# A minibinder against an archaeal TrmB domain protein

## The starting design

The starting design was a 65-residue minibinder with three helices. Its target was an archaeal transcription regulator TrmB N-terminal domain-containing protein, of which the sequence here may be one domain.

Target: MEGEERRKEDLPGEKESKAEEKVETIPIGSPLHVSPSLKSLLRCFYGLNQLEVEIFMYLLKNGPKKVKVLAQKFDRDYSVVYRALKTLCELGIVEKKSQREGIGRPYHLYKTIEEHLLKDKLNEIAKTWQERVHEVLHNIQ

Starting binder: MSELEKIEKLMARFSVAPGSEAYRLYEELKKYYEALEAGELSDDEAEEIVDKMDAIIKKIKALLQ

Backbone model:
């Protein structure tokens, strides 16, 4: 399987406007063929399948949701969406919250963890990944 | 293709007959699927049902190896 060069890609080196120093021109043909994205980091670091990553990204953008709403949004069986949410909760990046409005039955909302916590978790995994890459390279015969 | 249809195809590949344990488990799985589709369950009930469905699917797959 090959990556698609026809996809839209941003070159590395472009950062938020808060940078005090201007970034020089980024060389074409950098050693990275694809710039990391949040989706690609989640898939790589957590081993998420396509549905799991799409549900996570949707929750991140749109806030807490019920399983039934997500099942309708993604046109998937309730059970499939619930399993994806359960996996995301087990990985510690989504939380289940029980809610009650008035005298109605309690219901469950699923939401992502706080953004700074997500960043902390991904940074920890990236550090571990770098250590593992070093071990692999050290053992090349 | 629905989750239930995938199990149905698996059972057909292994020629699972009515009266077998795998077929009995499949009939139970089908009832749970129908309960979820009816949409009348609380969130706690629906989540519990999915957990039961997962256990049944594991048993069916183990029987069919």
């Amino acid at each position: 399987m090959e990556g698609e060069e026809r996809r839209k890609e941003d070159l590395p080196g472009e950062k938020e406007s808060k940078a005090e120093e201007k970034v020089e021109t980024i060389p074409i043909g950098s050693p990275l063929h694809v710039s990391p994205s949040l989706k690609s980091l989640l898939r790589c670091f957590y081993g998420l399948n396509q549905l799991e990553v799409e549900i996570f990204m949707y929750l991140l953008k749109n806030g807490p949701k019920k399983v039934k709403v997500l099942a309708q949004k993604f046109d998937r069986d309730y059970s499939v969406v619930y399993r994806a949410l359960k996996t995301l909760c087990e990985l510690g990046i989504v939380e289940k919250k029980s809610q009650r409005e008035g005298i109605g039955r309690p219901y469950h909302l699923y939401k992502t963890i706080e953004e700074h916590l997500l960043k902390d978790k991904l940074n920890e995994i990236a550090k571990t990944w770098q250590e593992r890459v070093h071990e692999v390279l050290h053992n090349i015969q | 293709m629905s989750e239930l249809e995938k199990i149905e195809k698996l059972m057909a590949r292994f020629s699972v007959a009515p009266g077998s344990e795998a077929y009995r488990l499949y009939e139970e799985l089908k009832k749970y699927y129908e309960a979820l589709e009816a949409g009348e369950l609380s969130d706690d009930e629906a989540e519990e049902i999915v957990d039961k469905m997962d256990a049944i699917i594991k048993k069916i797959k183990a029987l069919l190896q």

Binder helix 3 supplied most of the interface. Its A46 and V50 lay against target Y78, while its acidic D43, D44, E47, D51 and D54 met an aromatic and basic surface including target Y82, R83, K86, K96 and H108. From helix 1, E3 reached target D77, S79 and R83. From helix 2, Y33 touched target D77 and L36 rested against target Y78.

Every structure and binding outcome here came from computation rather than experiment. Each candidate added mutations to the baseline, meaning the best binder so far.

## Candidate 1: D43→S and D51→F

With D43→S and D51→F, predicted binding was greatly reduced. In helix 3, D43 had nestled against target Y107 and H108 and hydrogen-bonded to the latter's backbone, while D51 had formed a salt bridge with target K86. The candidate could not be placed reliably, and neither mutation could be blamed alone.

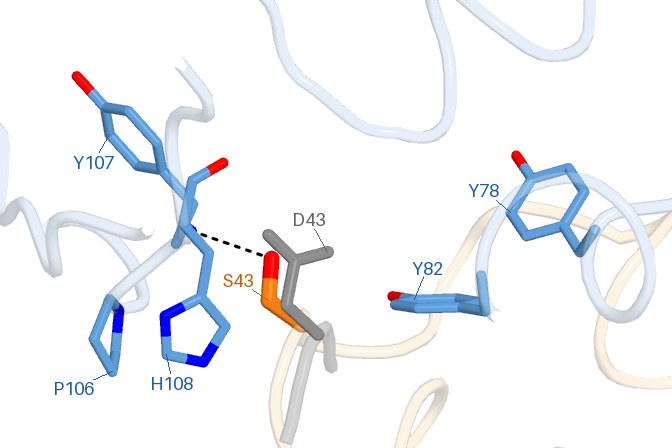
D43→S, with the old side chain gray, the new one orange and target Y78, Y82, P106, Y107 and H108 blue. Throughout, dashed lines are the polar contacts of just the one model drawn; a bond that most other predictions lack is treated as absent in the text.

## Candidate 2: D51→N and D54→E

The pair D51→N and D54→E was predicted to be damaging. Uncharged N51 only grazed target K86, and E54 stayed against target R83 without the former salt bridge. Weaker charge pairing along helix 3 may have contributed, though the mutations were not separated.

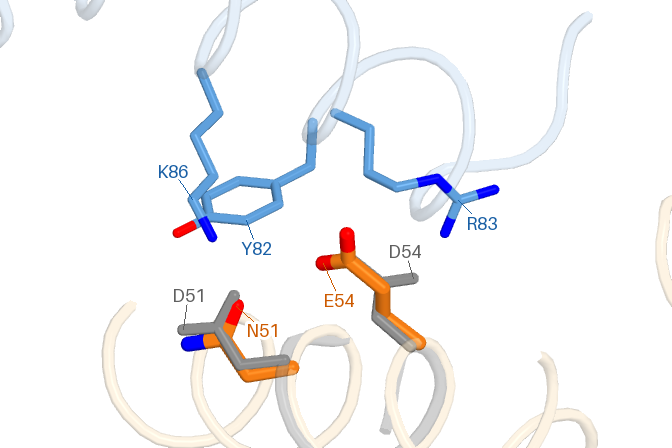
D51→N and D54→E beside target Y82, R83 and K86.

## Candidate 3: E37→D, E47→D and D54→N

The modelled interface deteriorated sharply under E37→D, E47→D and D54→N, leaving no dependable pose. Binder E37 had sat near the like-charged target D77, whereas E47 had formed a salt bridge with target K96 and hydrogen bonds with target H108 and Y110. Shortening E47, or removing the charge that D54 offered target R83, plausibly weakened the hold of helix 3.

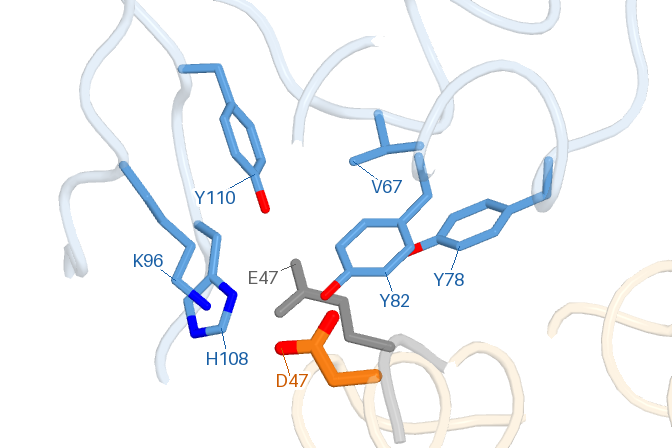
E47→D, with the candidate laid onto the earlier design's pose, among target V67, Y78, Y82, K96, H108 and Y110.

## Candidate 4: L41→S and D43→V

Together, L41→S and D43→V were predicted to be strongly deleterious. No trustworthy pose emerged. Binder loop residue L41 had made no lasting target contact, so suspicion fell on position 43, where a valine side chain cannot hydrogen-bond to the backbone of target H108. A disturbed binder loop was also possible.

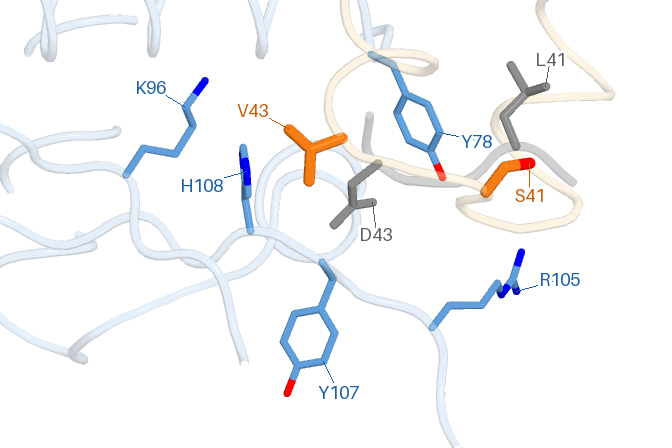
L41→S and D43→V near target Y78, K96, R105, Y107 and H108.

## Candidate 5: L36→G and D51→E

After L36→G and D51→E, predicted binding was severely reduced, and the binder's placement was uncertain. Glutamate preserved the charge that had faced target K86. Glycine, however, removed the side chain covering target Y78, and it tends to destabilize helices, making it the likelier cause.

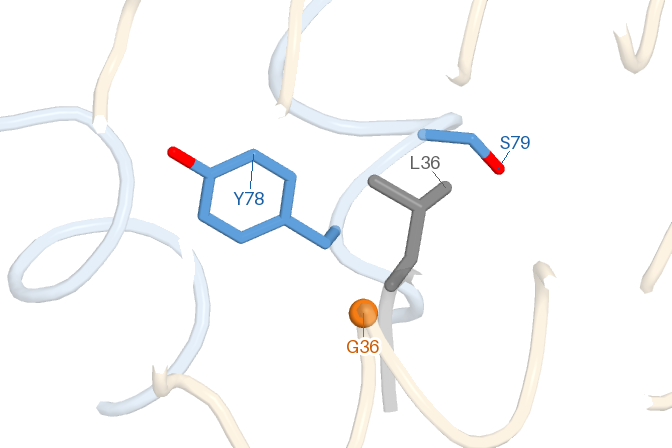
L36→G beside target Y78 and S79.

## Candidate 6: M1→E and D51→E

Combining M1→E with D51→E was predicted to be advantageous. Binder position 1 had no persistent target contact in either form. E51 kept the salt bridge to target K86 and added a hydrogen bond to target Y82, presumably through its longer reach. That suggested, without proving, a benefit from E51, and further implicated glycine in candidate 5. This candidate replaced the starting design as the baseline.

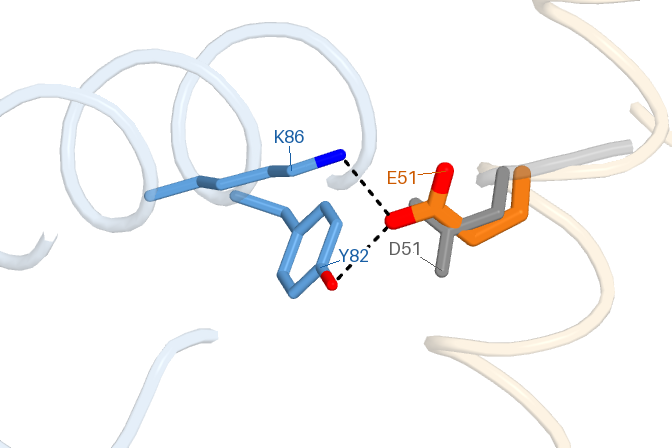
D51→E with target Y82 and K86.

## Candidate 7: A17→E, L29→F and S42→D

The modelled interface improved with A17→E, L29→F and S42→D. In the loop before helix 3, D42 retained serine's contact with target R105 and added a salt bridge. Binder positions 17 and 29 made no steady contact. Elsewhere, binder E3 and K6 gained packing against target P12, while E45 lost its salt bridge to target R105 and V50 left target R83. The new charge pair was a plausible contributor, and all three mutations entered the baseline.

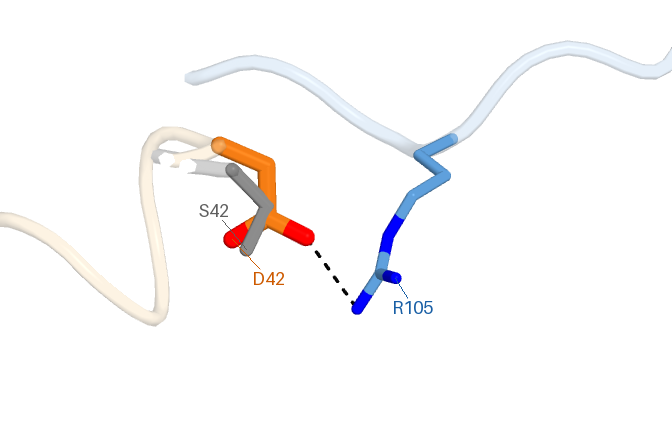
S42→D beside target R105, with the old binder laid onto the new pose.

## Candidate 8: E3→D and L36→K

Predicted binding was reduced by E3→D and L36→K. The shorter D3 still bonded to target S79 and R83 but no longer reached target P12, G13, D77 or V80. K36 lost leucine's contact with target Y78. The pose shifted, and binder Y33 parted from target D77, suggesting that one or both original side chains had helped seat the binder.

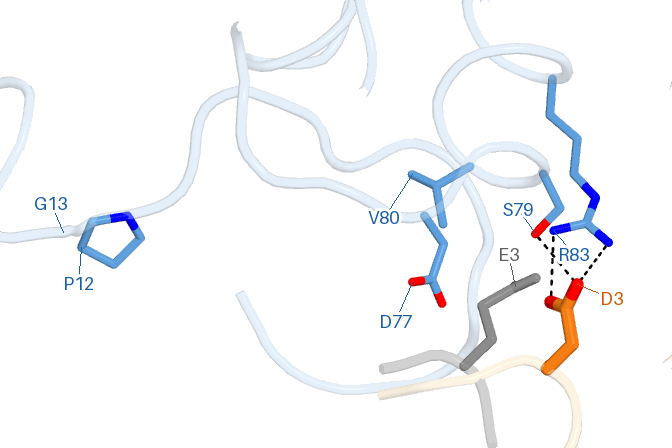
E3→D among target P12, G13, D77, S79, V80 and R83.

## Candidate 9: L10→M and E51→K

The mutations L10→M and E51→K were predicted to be tolerated. In helix 1, M10 lost the contact with target L11, and in helix 3, K51 gave up the bonds to target Y82 and K86. The contacts did not explain why these losses cost so little, but an acid at position 51 appeared dispensable here. The baseline was retained.

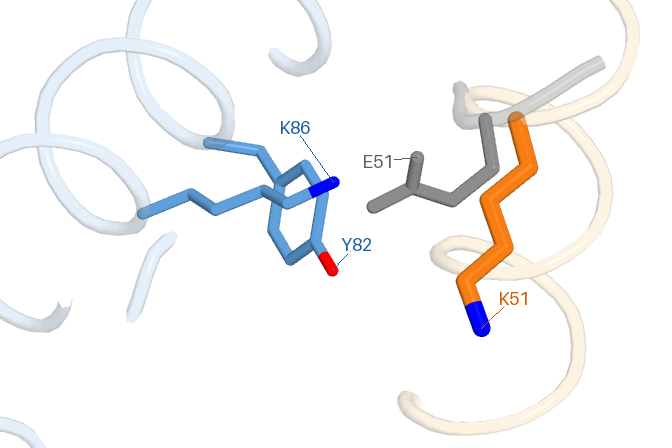
E51→K near target Y82 and K86.

## Candidate 10: K6→F, E51→W and D54→E

With K6→F, E51→W and D54→E, the modelled interface deteriorated. F6 lost lysine's packing against target D10 and P12. W51 leaned on target K86 without glutamate's polar bonds, while E54 formed salt bridges with target R83 and K86. Binder K61 also detached from target L11 and E14. The added charge pairing apparently could not offset the losses.

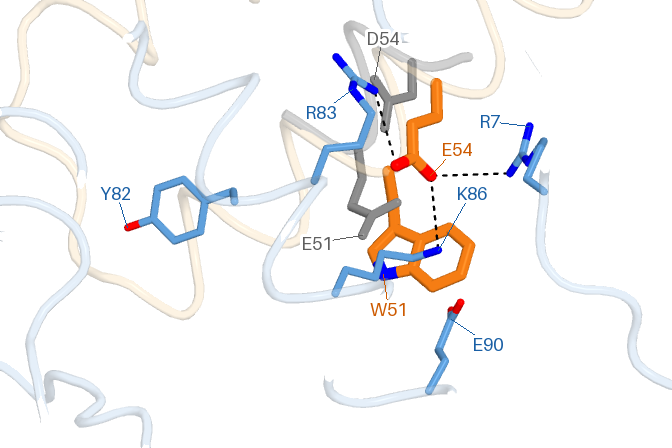
E51→W and D54→E with target R7, Y82, R83, K86 and E90.

## Candidate 11: E47→D and D54→E

The exchange of acids in E47→D and D54→E was predicted to be highly damaging. Both positions kept their salt bridges, but D47 lost the hydrogen bond to target Y110. In helix 1, E3 and K6 left target P12, and E3 lost its hydrogen bond to target S79. Since charge was conserved, side-chain length probably mattered at one or both positions.

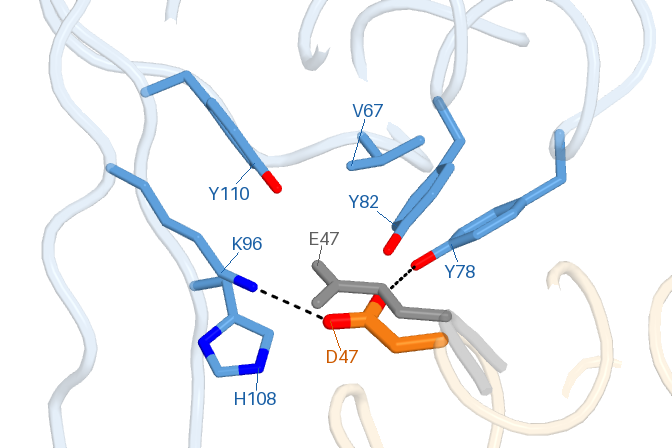
E47→D among target V67, Y78, Y82, K96, H108 and Y110.

## Candidate 12: L36→R and E51→Q

Predicted binding was much reduced with L36→R and E51→Q, and no credible pose was found. L36 had covered target Y78, and E51 had bonded to target Y82 and K86. Because even lysine had been tolerated at position 51, replacing the hydrophobic leucine with a long, charged arginine seemed the more probable cause.

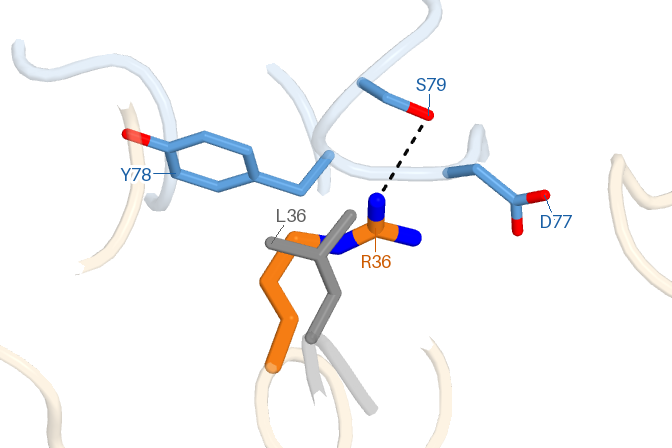
L36→R near target D77, Y78 and S79.

## Candidate 13: I7→M and L10→Y

In helix 1, I7→M and L10→Y were predicted to be beneficial. Where isoleucine had only brushed target P12, the flexible M7 settled against it, and Y10 maintained the contact with target L11. Binder F29 now met target P12 as well. Fuller hydrophobic coverage of this target loop offered a reasonable explanation, and both mutations joined the baseline.

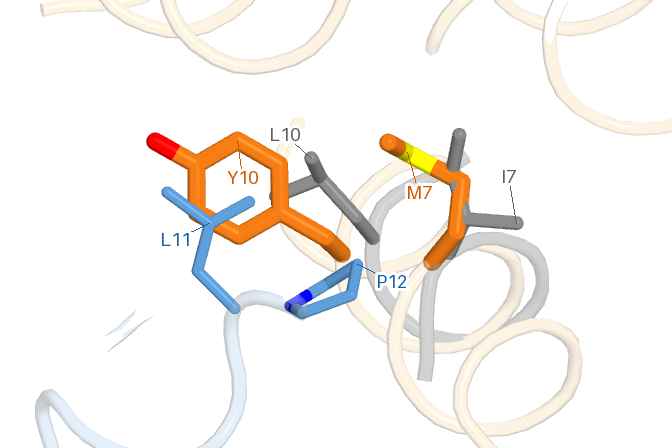
I7→M and L10→Y beside target L11 and P12.

## Candidate 14: K6→R and D44→L

The candidate carrying K6→R and D44→L had reduced predicted binding. R6 lost the contact with target P12, and L44 touched target H108 without aspartate's hydrogen bond. Packing also lapsed between binder F29 and target P12, and between binder D43 and target H108. The target histidine may prefer a polar partner, although D44→L was not tried alone.

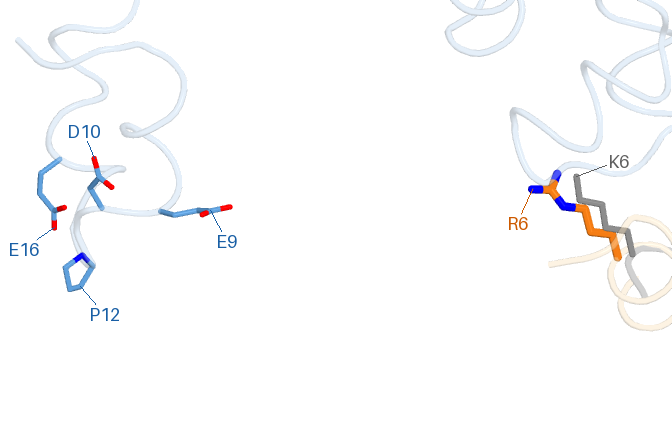
K6→R with target E9, D10, P12 and E16.

## Candidate 15: K9→R and E27→L

Predicted binding was essentially unchanged by K9→R and E27→L. Binder R9 gained a salt bridge to target E9, while position 27 in helix 2 remained without stable contact. Exposed salt bridges often add little because water competes for the charges, which may have applied here. Neither mutation was kept.

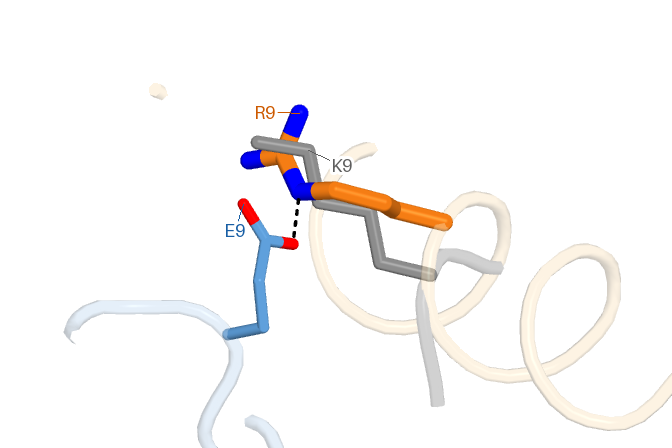
K9→R beside target E9.

## Candidate 16: L36→R and K61→E

Under L36→R and K61→E, the modelled interface deteriorated markedly. R36 still lay against target Y78, but nearby binder Y33 lost target D77. Near the end of helix 3, E61 gave up lysine's packing against target L11 and salt bridge with target E14. Charge reversal beside an acidic loop may have compounded a poor fit at position 36.

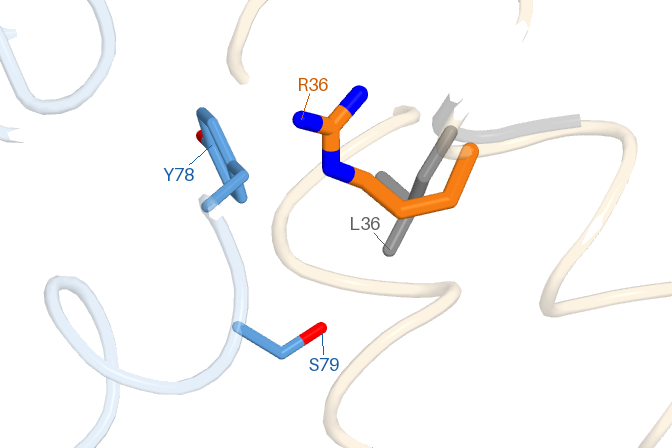
L36→R with target Y78 and S79.

## Candidate 17: K6→E and E47→V

The combination of K6→E and E47→V was predicted to be deleterious. E6 kept target P12 and added contacts with target G13 and K15, although binder E3 and F29 lost contacts with that loop. V47 scarcely reached target Y82 and could not bond to target K96, H108 or Y110. Binder D44 picked up a salt bridge to target K96, apparently an incomplete substitute.

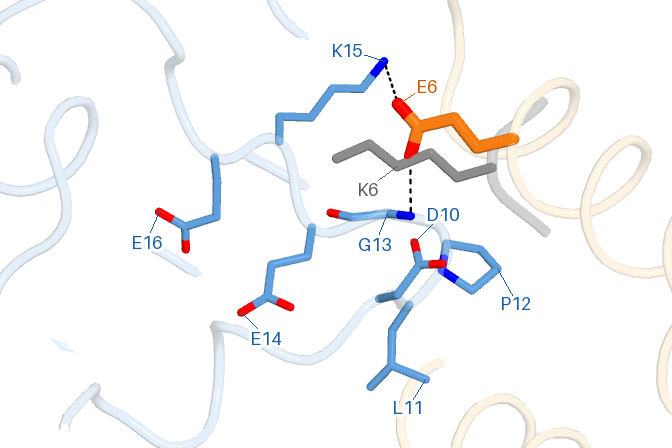
K6→E alongside target D10, L11, P12, G13, E14, K15 and E16.

## Candidate 18: Y33→N and E47→A

Introducing Y33→N and E47→A reduced predicted binding. The smaller N33 only skimmed target D77 and S79. A47 still touched target Y82 but lacked glutamate's salt bridge and hydrogen bonds. The result was consistent with an important role for E47, though losing the tyrosine ring could also have mattered.

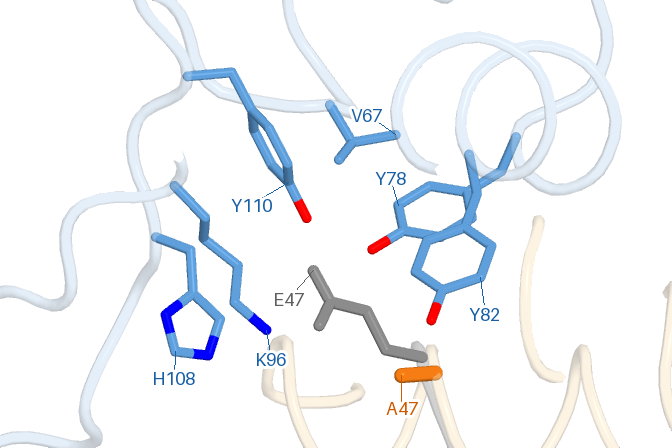
E47→A among target V67, Y78, Y82, K96, H108 and Y110.

## Candidate 19: K6→R and K61→V

The effect of K6→R with K61→V was predicted to be neutral. V61 lost target L11 and E14, while R6 traded target P12 for a salt bridge with target E14 and a hydrogen bond to the backbone of target G13. One basic residue may thus have stood in for another. The baseline stayed as it was.

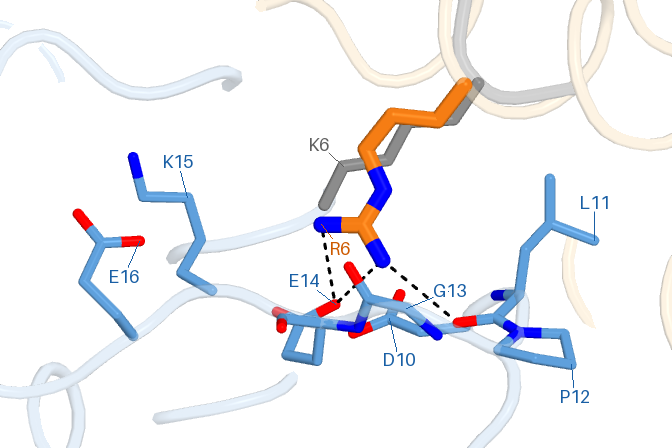
K6→R alongside target D10, L11, P12, G13, E14, K15 and E16.

## The final design

Candidate 13 was the best overall, carrying M1→E, I7→M, L10→Y, A17→E, L29→F, S42→D and D51→E. Its predicted binding was greatly improved over the start, and its interface was modelled with confidence.

Final binder: ESELEKMEKYMARFSVEPGSEAYRLYEEFKKYYEALEAGELDDDEAEEIVEKMDAIIKKIKALLQ

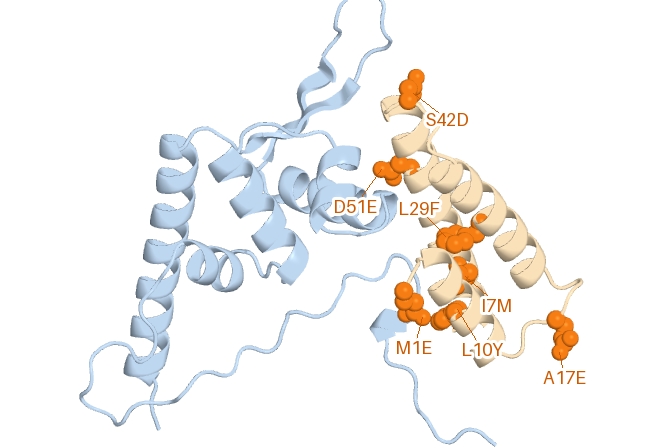
The final complex, with the target pale blue, the binder pale orange and side chains that differ from the start as orange spheres.

## What this target wants from a binder

Because mutations always came in groups, preferences at single positions remained inferences. The predictions favored acids along binder helix 3 and the preceding loop: D42 for target R105, D43 and D44 for target H108, E47 for target K96, H108 and Y110, and D54 for target R83. Length appeared to matter alongside charge, with glutamate favored at binder positions 3 and 47 and aspartate at 54. Binder E51 suited target Y82 and K86 but was replaceable.

The predictions also favored hydrophobic cover in two places. Binder L36, A46 and V50 surrounded target Y78, while binder M7, Y10, F29 and I57 covered target L11 and P12. A basic side chain near target E14, from binder position 61 or 6, seemed useful too.

The changes to avoid, on these predictions, were glycine or a positive charge at binder position 36, replacement of D43 or E47, and, more tentatively, shortening E3, altering Y33, D44 or D54, or placing an acid at position 61.